# Substitutions in a nanobody directed at a NifU domain protein

The target is the NIF system FeS cluster assembly NifU N-terminal domain-containing protein from Katanobacteria.

Target sequence: MTDTLYKDEFLFHYKNQHNNKSLKIKSHVGKDVNSSCGDEISIELEVKDGIIKDVGYSSSGCIISTGAISILSDFIIGKNLDFVDKLNEDEYIKLLGIDLTFARRKCALVGFTALKNSLNKNEKK

Starting nanobody, numbered sequentially along the chain: EVQLQASGGGLVQAGGSLRLSCAASRSSSSFYFMGWYRQAPGKQRELVASIFIGGRLIYPDSVKGRFAISRDNAENTVYLQMNSLKPEDTAVYYCNTIGPLLRDFWGQGTQVTVSS

Here is the predicted structure of the unmutated complex.
Amino acid sequence: MTDTLYKDEFLFHYKNQHNNKSLKIKSHVGKDVNSSCGDEISIELEVKDGIIKDVGYSSSGCIISTGAISILSDFIIGKNLDFVDKLNEDEYIKLLGIDLTFARRKCALVGFTALKNSLNKNEKK
Amino acid sequence: EVQLQASGGGLVQAGGSLRLSCAASRSSSSFYFMGWYRQAPGKQRELVASIFIGGRLIYPDSVKGRFAISRDNAENTVYLQMNSLKPEDTAVYYCNTIGPLLRDFWGQGTQVTVSS
Repeated sequence: MTDTLYKDEFLFHYKNQHNNKSLKIKSHVGKDVNSSCGDEISIELEVKDGIIKDVGYSSSGCIISTGAISILSDFIIGKNLDFVDKLNEDEYIKLLGIDLTFARRKCALVGFTALKNSLNKNEKK
Repeated sequence: EVQLQASGGGLVQAGGSLRLSCAASRSSSSFYFMGWYRQAPGKQRELVASIFIGGRLIYPDSVKGRFAISRDNAENTVYLQMNSLKPEDTAVYYCNTIGPLLRDFWGQGTQVTVSS
């Protein structure tokens, strides 16, 4: 796939990091680390009446993980918590729509996994 | 570029049914996701049904068992069958698809009004 436009838009997200902030009201908090490269993302959500009202995150990592969480954070504001909870990794990667090697797939998933961990009260992986 | 048109809204009595349709008037690629959302006055837009290209369906609990989404690939059309309608279902209903980089694309809404 020739995706020069998508590469530029992705890099824009990496540089501008939409929603890279702390929230005053944090109903959900989650974190993930890619142990292979040390990429780390923490995410916070304000959820009201089953709807994600606001998102904040911090990111330390590569272009792929940082760009992906910026994109994901924009996407989930206004979404039903139930929808986000039911979205799986394969669907997320397909909707993200960037061409990824197997190793880079893990980088793209750090933010998504942090998000899913924020929805689960059980232990995190 | 995708252009979506939703239709089939109207006024219906509580307990009644409506079927909404959403046609893609122009498409350059496959749709990985098609969804229906609704927005009532003063409320945020919320998802009420979705279908992925592999046929997987997602419904929020508020409409599960009452609403059914289906797809006609030959006509590039997605349907929302709404049964056992309640006044709380009154809203503008929008169809949606998602493009690369998780970009939402929206059609014009169709008004659904459920009277008691």

All structures and binding effects are computed rather than measured, and may be mistaken.

## F33I, R56S, L101R and L102F

When F33I, R56S, L101R and L102F are applied, binding should stay about the same. In a shifted pose, CDR2 loses its salt bridge to target Glu91, while Arg101 in CDR3 gains one to target Glu9. Phe102 keeps most of leucine's hydrophobic contacts, and Ile33 in CDR1 reaches target Leu95. Gains and losses may cancel, and the starting design is kept.

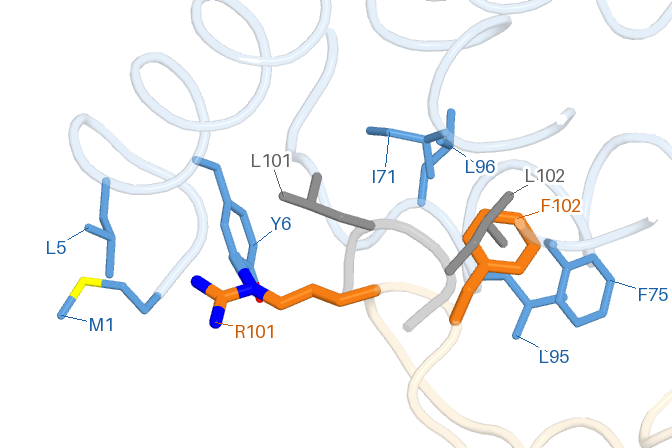
L102F and L101R near target Tyr6, Phe75 and Leu95, with old side chains gray, new ones orange and target residues blue. Throughout, dashed lines are the polar contacts of just the one model drawn; the text counts only contacts that most of the models share.

## S50Y, Y59R, L102V and D104F

Against the best design so far, S50Y, Y59R, L102V and D104F sharply lower predicted affinity. No reliable pose emerges. Shrinking the extensively packed Leu102 and removing Asp104's salt bridge to target Lys79 are plausible causes.

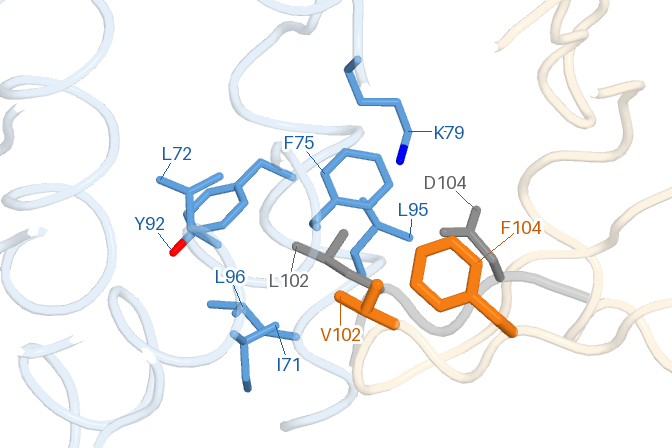
L102V and D104F with target Phe75, Lys79 and Leu95.

## L102V and R103I

The L102V, R103I mutant is predicted to associate less readily. Valine loses the hydrophobic patch formed by target Ile71, Leu72, Phe75, Tyr92, Leu95 and Leu96, and isoleucine cannot pair with target Glu9. Neighbouring Leu101 loses its backbone hydrogen bond to target Leu96, suggesting a loosened CDR3.

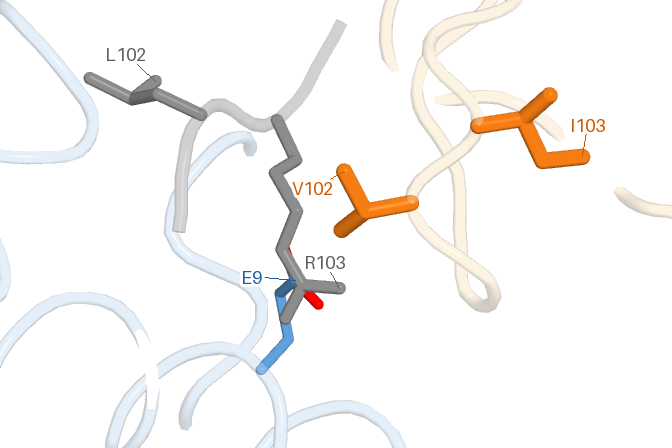
L102V and R103I near target Glu9, with the old binder overlaid on the new pose.

## S50L and R103Y

With S50L and R103Y, binding is expected to weaken greatly. The mutant's placement is uncertain. Tyrosine lacks the charge that paired with target Glu9, and leucine adds bulk where Ser50 only grazed target Phe83.

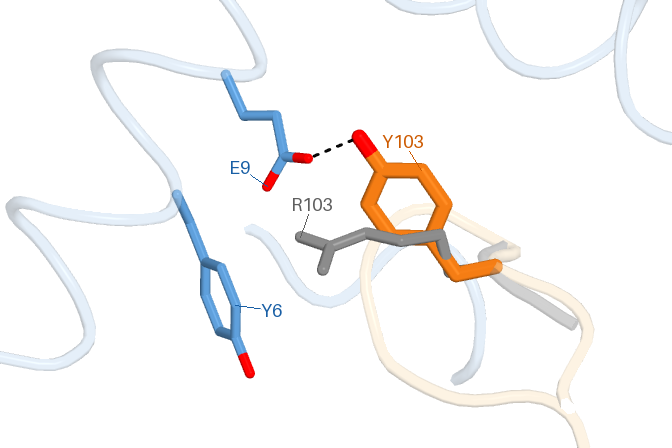
R103Y with target Tyr6 and Glu9.

## Y32A, L101K and R103D

Relative to the best design so far, Y32A, L101K and R103D greatly reduce computed affinity. Without a dependable pose, the explanation is tentative: Asp103 may repel target Glu9, and Lys101 puts charge where leucine lay against target Tyr6 and Ile71.

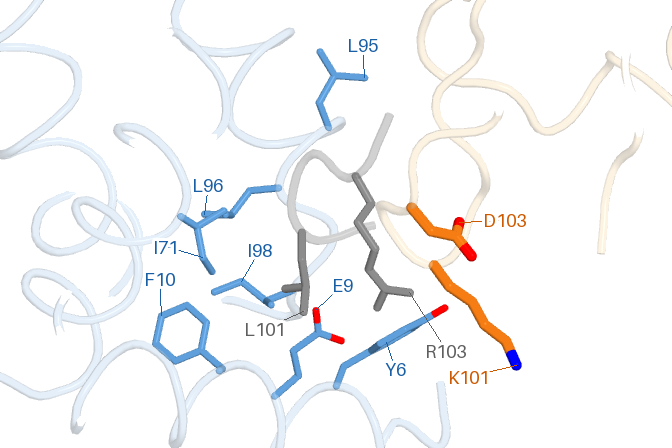
L101K and R103D overlaid on the earlier pose, near target Tyr6, Glu9 and Ile71.

## S50I, P100V, L101I and R103Y

The S50I, P100V, L101I, R103Y mutant is predicted to associate far less readily. Its binding mode is unresolved. It replaces both Pro100 and Leu101, which rested against target Tyr6, and again removes the arginine facing target Glu9.

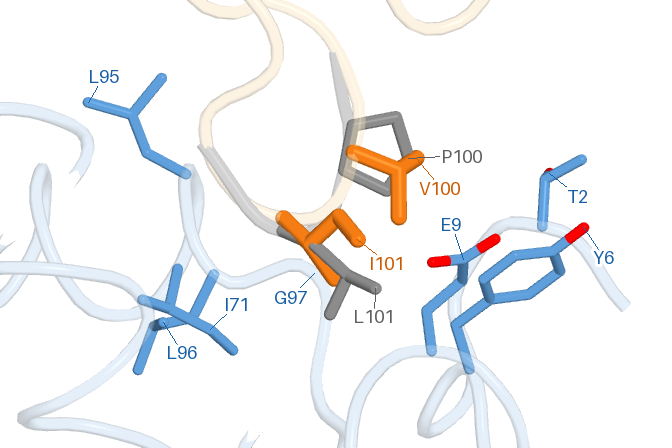
L101I and P100V with target Tyr6, Glu9 and Leu96.

## Y32F, L101I and L102M

When Y32F, L101I and L102M are applied, modelled binding is essentially unchanged. Ile101 preserves leucine's contacts, and flexible Met102 covers most of the hydrophobic patch. Phe32 settles against target Glu91, Lys94 and Leu95, but there is no net gain and the starting design stays.

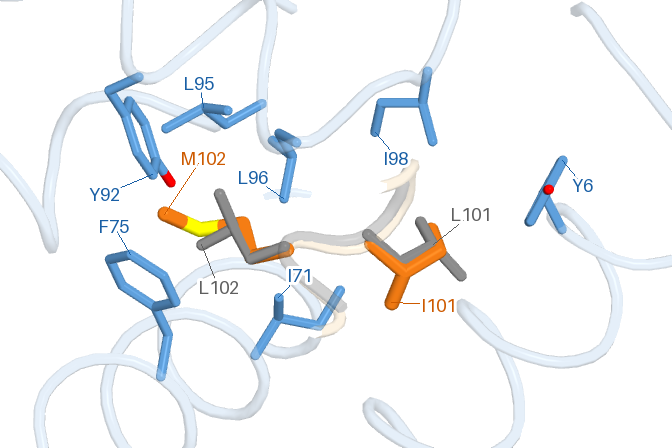
L102M and L101I beside target Tyr6, Ile71 and Phe75.

## L102I, R103K and D104S

With the best design so far as baseline, L102I, R103K and D104S lower predicted affinity. Lys103 keeps the salt bridge to target Glu9, but Ser104 loses the one to target Lys79, and Ile102 no longer reaches target Leu72. Either loss could contribute.

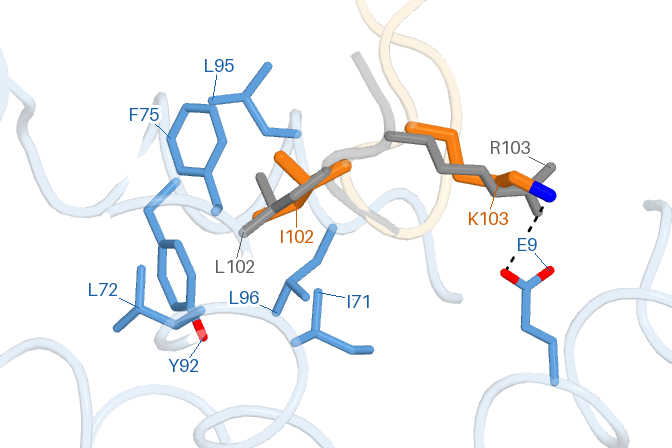
L102I and R103K with target Glu9, Leu72 and Phe75.

## Y32F, S50G, F52Y and R103P

The Y32F, S50G, F52Y, R103P mutant is expected to associate much less readily. Phe32 packs more widely, and Tyr52 hydrogen-bonds to the target backbone at Phe83 and Leu87. However, the pose moves and Pro103 abandons target Glu9, so the added contacts apparently fail to compensate.

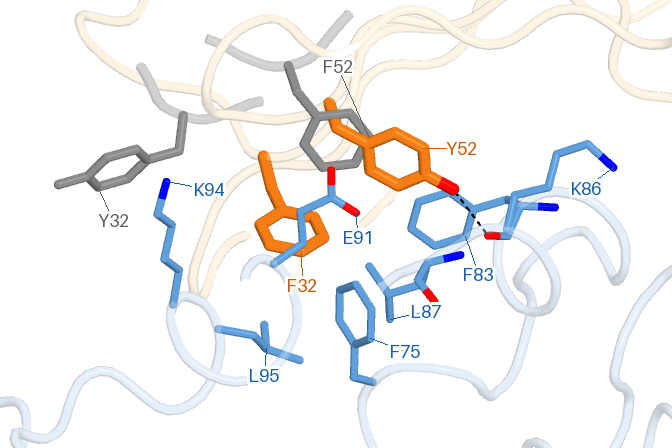
F52Y and Y32F near target Phe83, Leu87 and Glu91.

## I98L, G99P and L102K

Applying I98L, G99P and L102K is predicted to weaken binding severely. Lys102 leaves the hydrophobic patch for target Phe12, probably because burying a charge is costly. The nanobody repositions, and its residue 98 loses target Phe75.

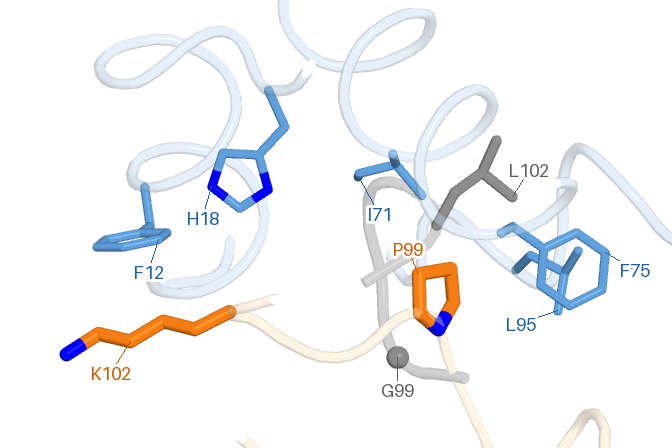
L102K and G99P near target Phe12, Phe75 and Leu95, with the old binder overlaid on the new pose.

## L102K and D104P

Against the best design so far, L102K and D104P steeply lower modelled affinity. Neither new residue holds a steady contact in the altered pose. Position 102 thus gives up its packing and its backbone bond to target Leu95, and the salt bridge to target Lys79 disappears.

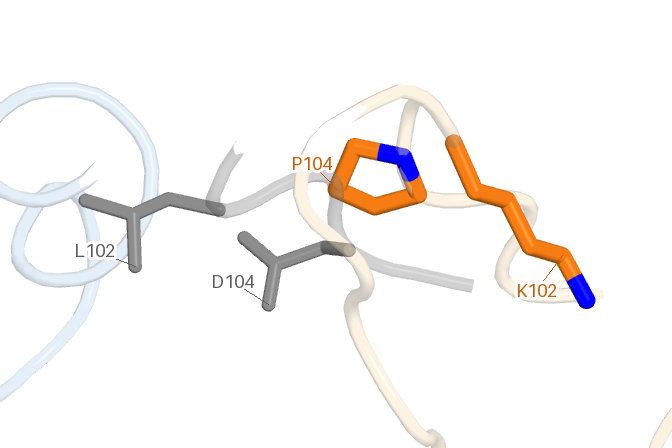
L102K and D104P, with the old binder overlaid on the new pose and no target residue close enough to draw.

## F52I, Y59W, L102T and R103W

The F52I, Y59W, L102T, R103W mutant is predicted to associate far less readily. Small, polar Thr102 only skims the patch, Trp103 cannot form a salt bridge, and Ile52 loses target Phe83 and Leu87. The nanobody shifts, and a new bond from Trp59's backbone to target Lys86 seems insufficient compensation.

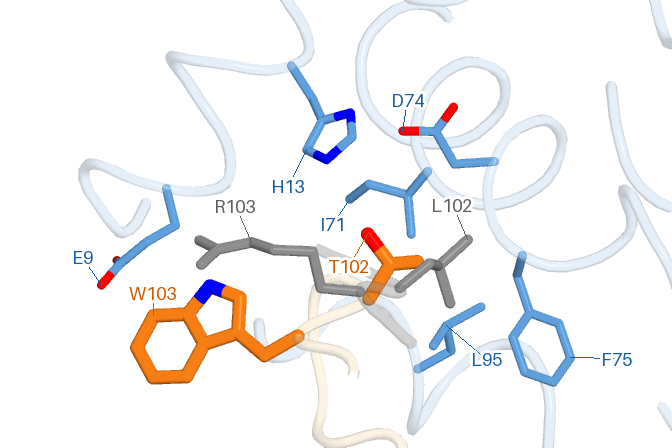
L102T and R103W near target Glu9, Ile71 and Leu95, with the old binder overlaid on the new pose.

## Y32D, S50L, F52Y and L101Y

With Y32D, S50L, F52Y and L101Y, binding is expected to weaken. Yet Asp32 pairs with target Lys94, Leu50 and Tyr52 engage target Phe83, and Tyr101 packs more broadly. Framework residues Gln44 and Leu47 lose their partners, but the contacts do not clearly explain the decline.

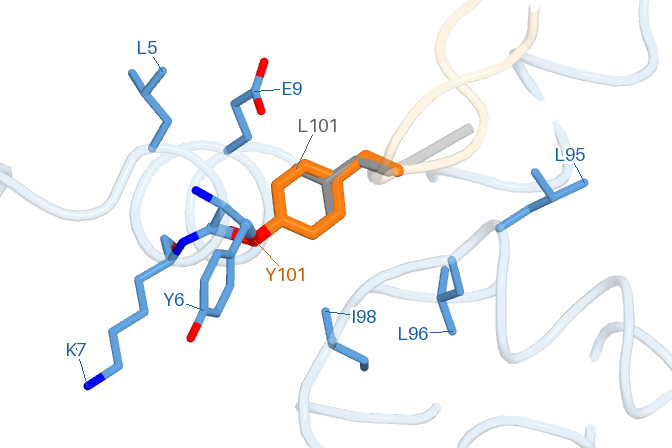
L101Y beside target Tyr6, Glu9 and Leu96.

## Y32V, P100G and L102F

Compared with the best design so far, Y32V, P100G and L102F raise predicted affinity and are carried forward. Phe102 presents a larger surface to the whole hydrophobic patch and keeps the backbone bond to target Leu95. Val32 packs against target Lys94 and Leu95, which tyrosine only brushed. Gly100 gives up packing with target Tyr6 but may let the loop adjust. L102F also appeared in a neutral mutant, so it cannot take sole credit.

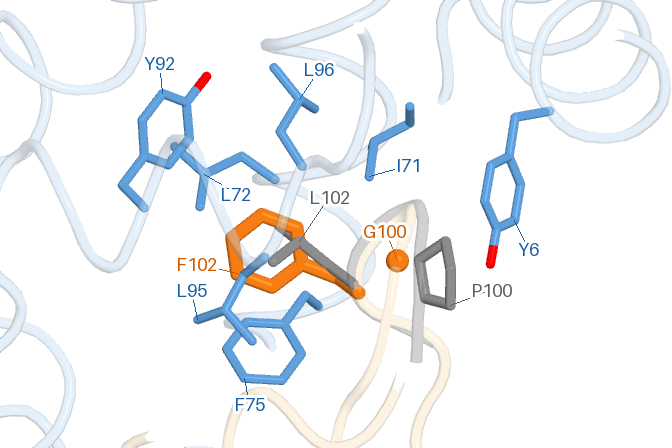
L102F and P100G with target Tyr6, Phe75, Tyr92 and Leu95.

## S28I and I58V

The S28I, I58V mutant is predicted to associate about as readily as the best design so far, and is not kept. Position 28 has no steady contact in either form, and Val58 meets target Lys86 as isoleucine did.

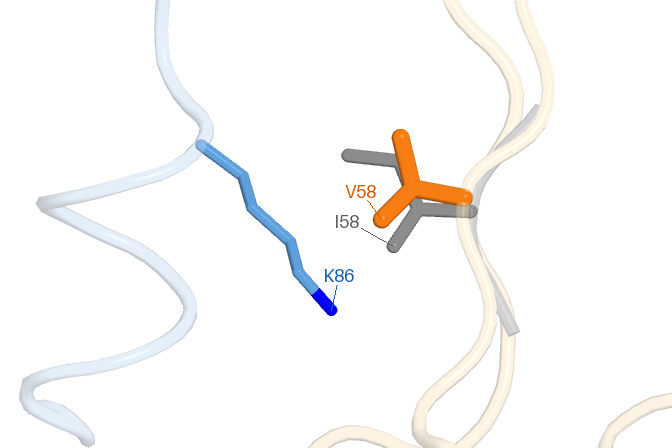
I58V beside target Lys86.

## G54S and R56S

When G54S and R56S are applied, modelled binding strengthens, and both are retained. Ser54 hydrogen-bonds to target Glu91 through its backbone and hydroxyl, where glycine made no lasting contact. Ser56 rests against target Lys86, giving up arginine's hydrogen bond there and its salt bridge to target Glu91. Short donors may suit this glutamate by letting CDR2 sit closer, consistent with Phe52 gaining target Phe83 and Lys86.

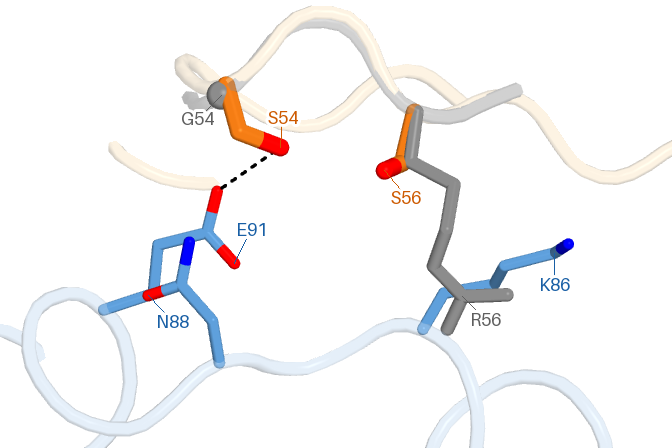
R56S and G54S near target Lys86, Asn88 and Glu91, with the old binder overlaid on the new pose.

## F33V, I58V, G99L and D104E

With the best design so far as baseline, F33V, I58V, G99L and D104E raise computed affinity and are adopted. The longer Glu104 keeps the salt bridge to target Lys79 and also reaches target Phe75. Val33 holds target Phe83 while adding target Leu95. Contacts at binder positions 58 and 99 are unchanged, though no substitution's contribution is isolated.

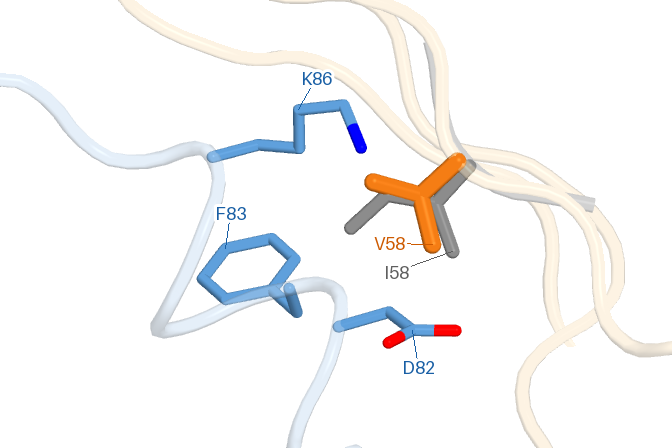
I58V with target Asp82, Phe83 and Lys86.

## V33M, F52Y and L101D

The V33M, F52Y, L101D mutant is predicted to associate far less readily and is dropped. No trustworthy pose is found. Asp101 may repel target Glu9, while the larger Met33 and Tyr52 could crowd target Phe83.

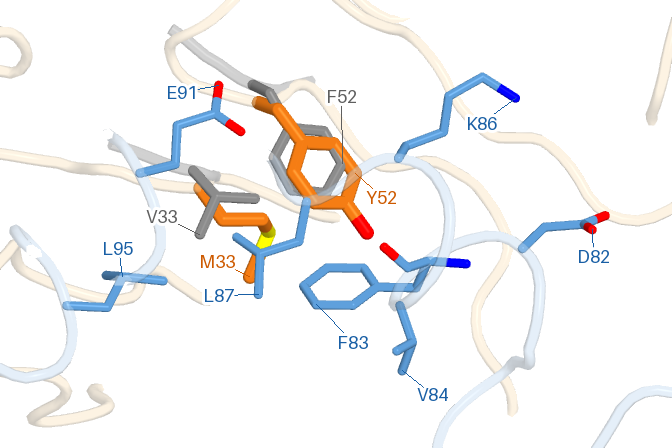
F52Y and V33M overlaid on the earlier pose, near target Phe83, Leu87 and Leu95.

## Y32V, F33V, G54S, R56S, I58V, G99L, P100G, L102F and D104E combined

The overall best design carries these substitutions. It has a confidently modelled interface and is predicted to bind far better than the starting nanobody.

Final sequence: EVQLQASGGGLVQAGGSLRLSCAASRSSSSFVVMGWYRQAPGKQRELVASIFISGSLVYPDSVKGRFAISRDNAENTVYLQMNSLKPEDTAVYYCNTILGLFREFWGQGTQVTVSS

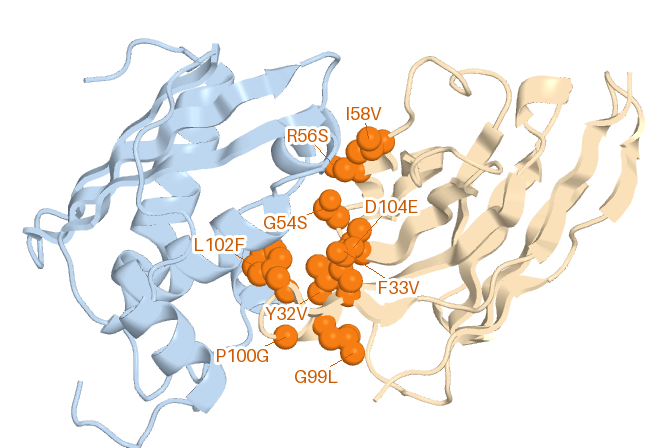
The final complex, with the target pale blue, the binder pale orange and substituted side chains as orange spheres.

The predictions favor a CDR3 anchored by a large hydrophobic residue at position 102, against target Ile71, Leu72, Phe75, Tyr92, Leu95 and Leu96. Phenylalanine, leucine and methionine all fit. Around this anchor, Leu101 bonds to the target backbone at Leu95 and Leu96, Arg103 pairs with target Glu9, and an acidic residue at 104 pairs with target Lys79.

Along the target surface from Phe83 to Leu95, the favored binder offers compact valines at 32, 33 and 58, phenylalanine at 52, and serines at 54 and 56, with Ser54 hydrogen-bonding to target Glu91.

The predictions disfavor charged, polar or beta-branched residues at binder position 102, aspartate at 101, loss of the acid at 104, and replacement of Ser50, Phe52 or Arg103. Every mutant combines substitutions, so these preferences are inferences. Extra contacts alone do not ensure better predicted binding: each improvement preserves the hydrophobic anchor and both CDR3 salt bridges.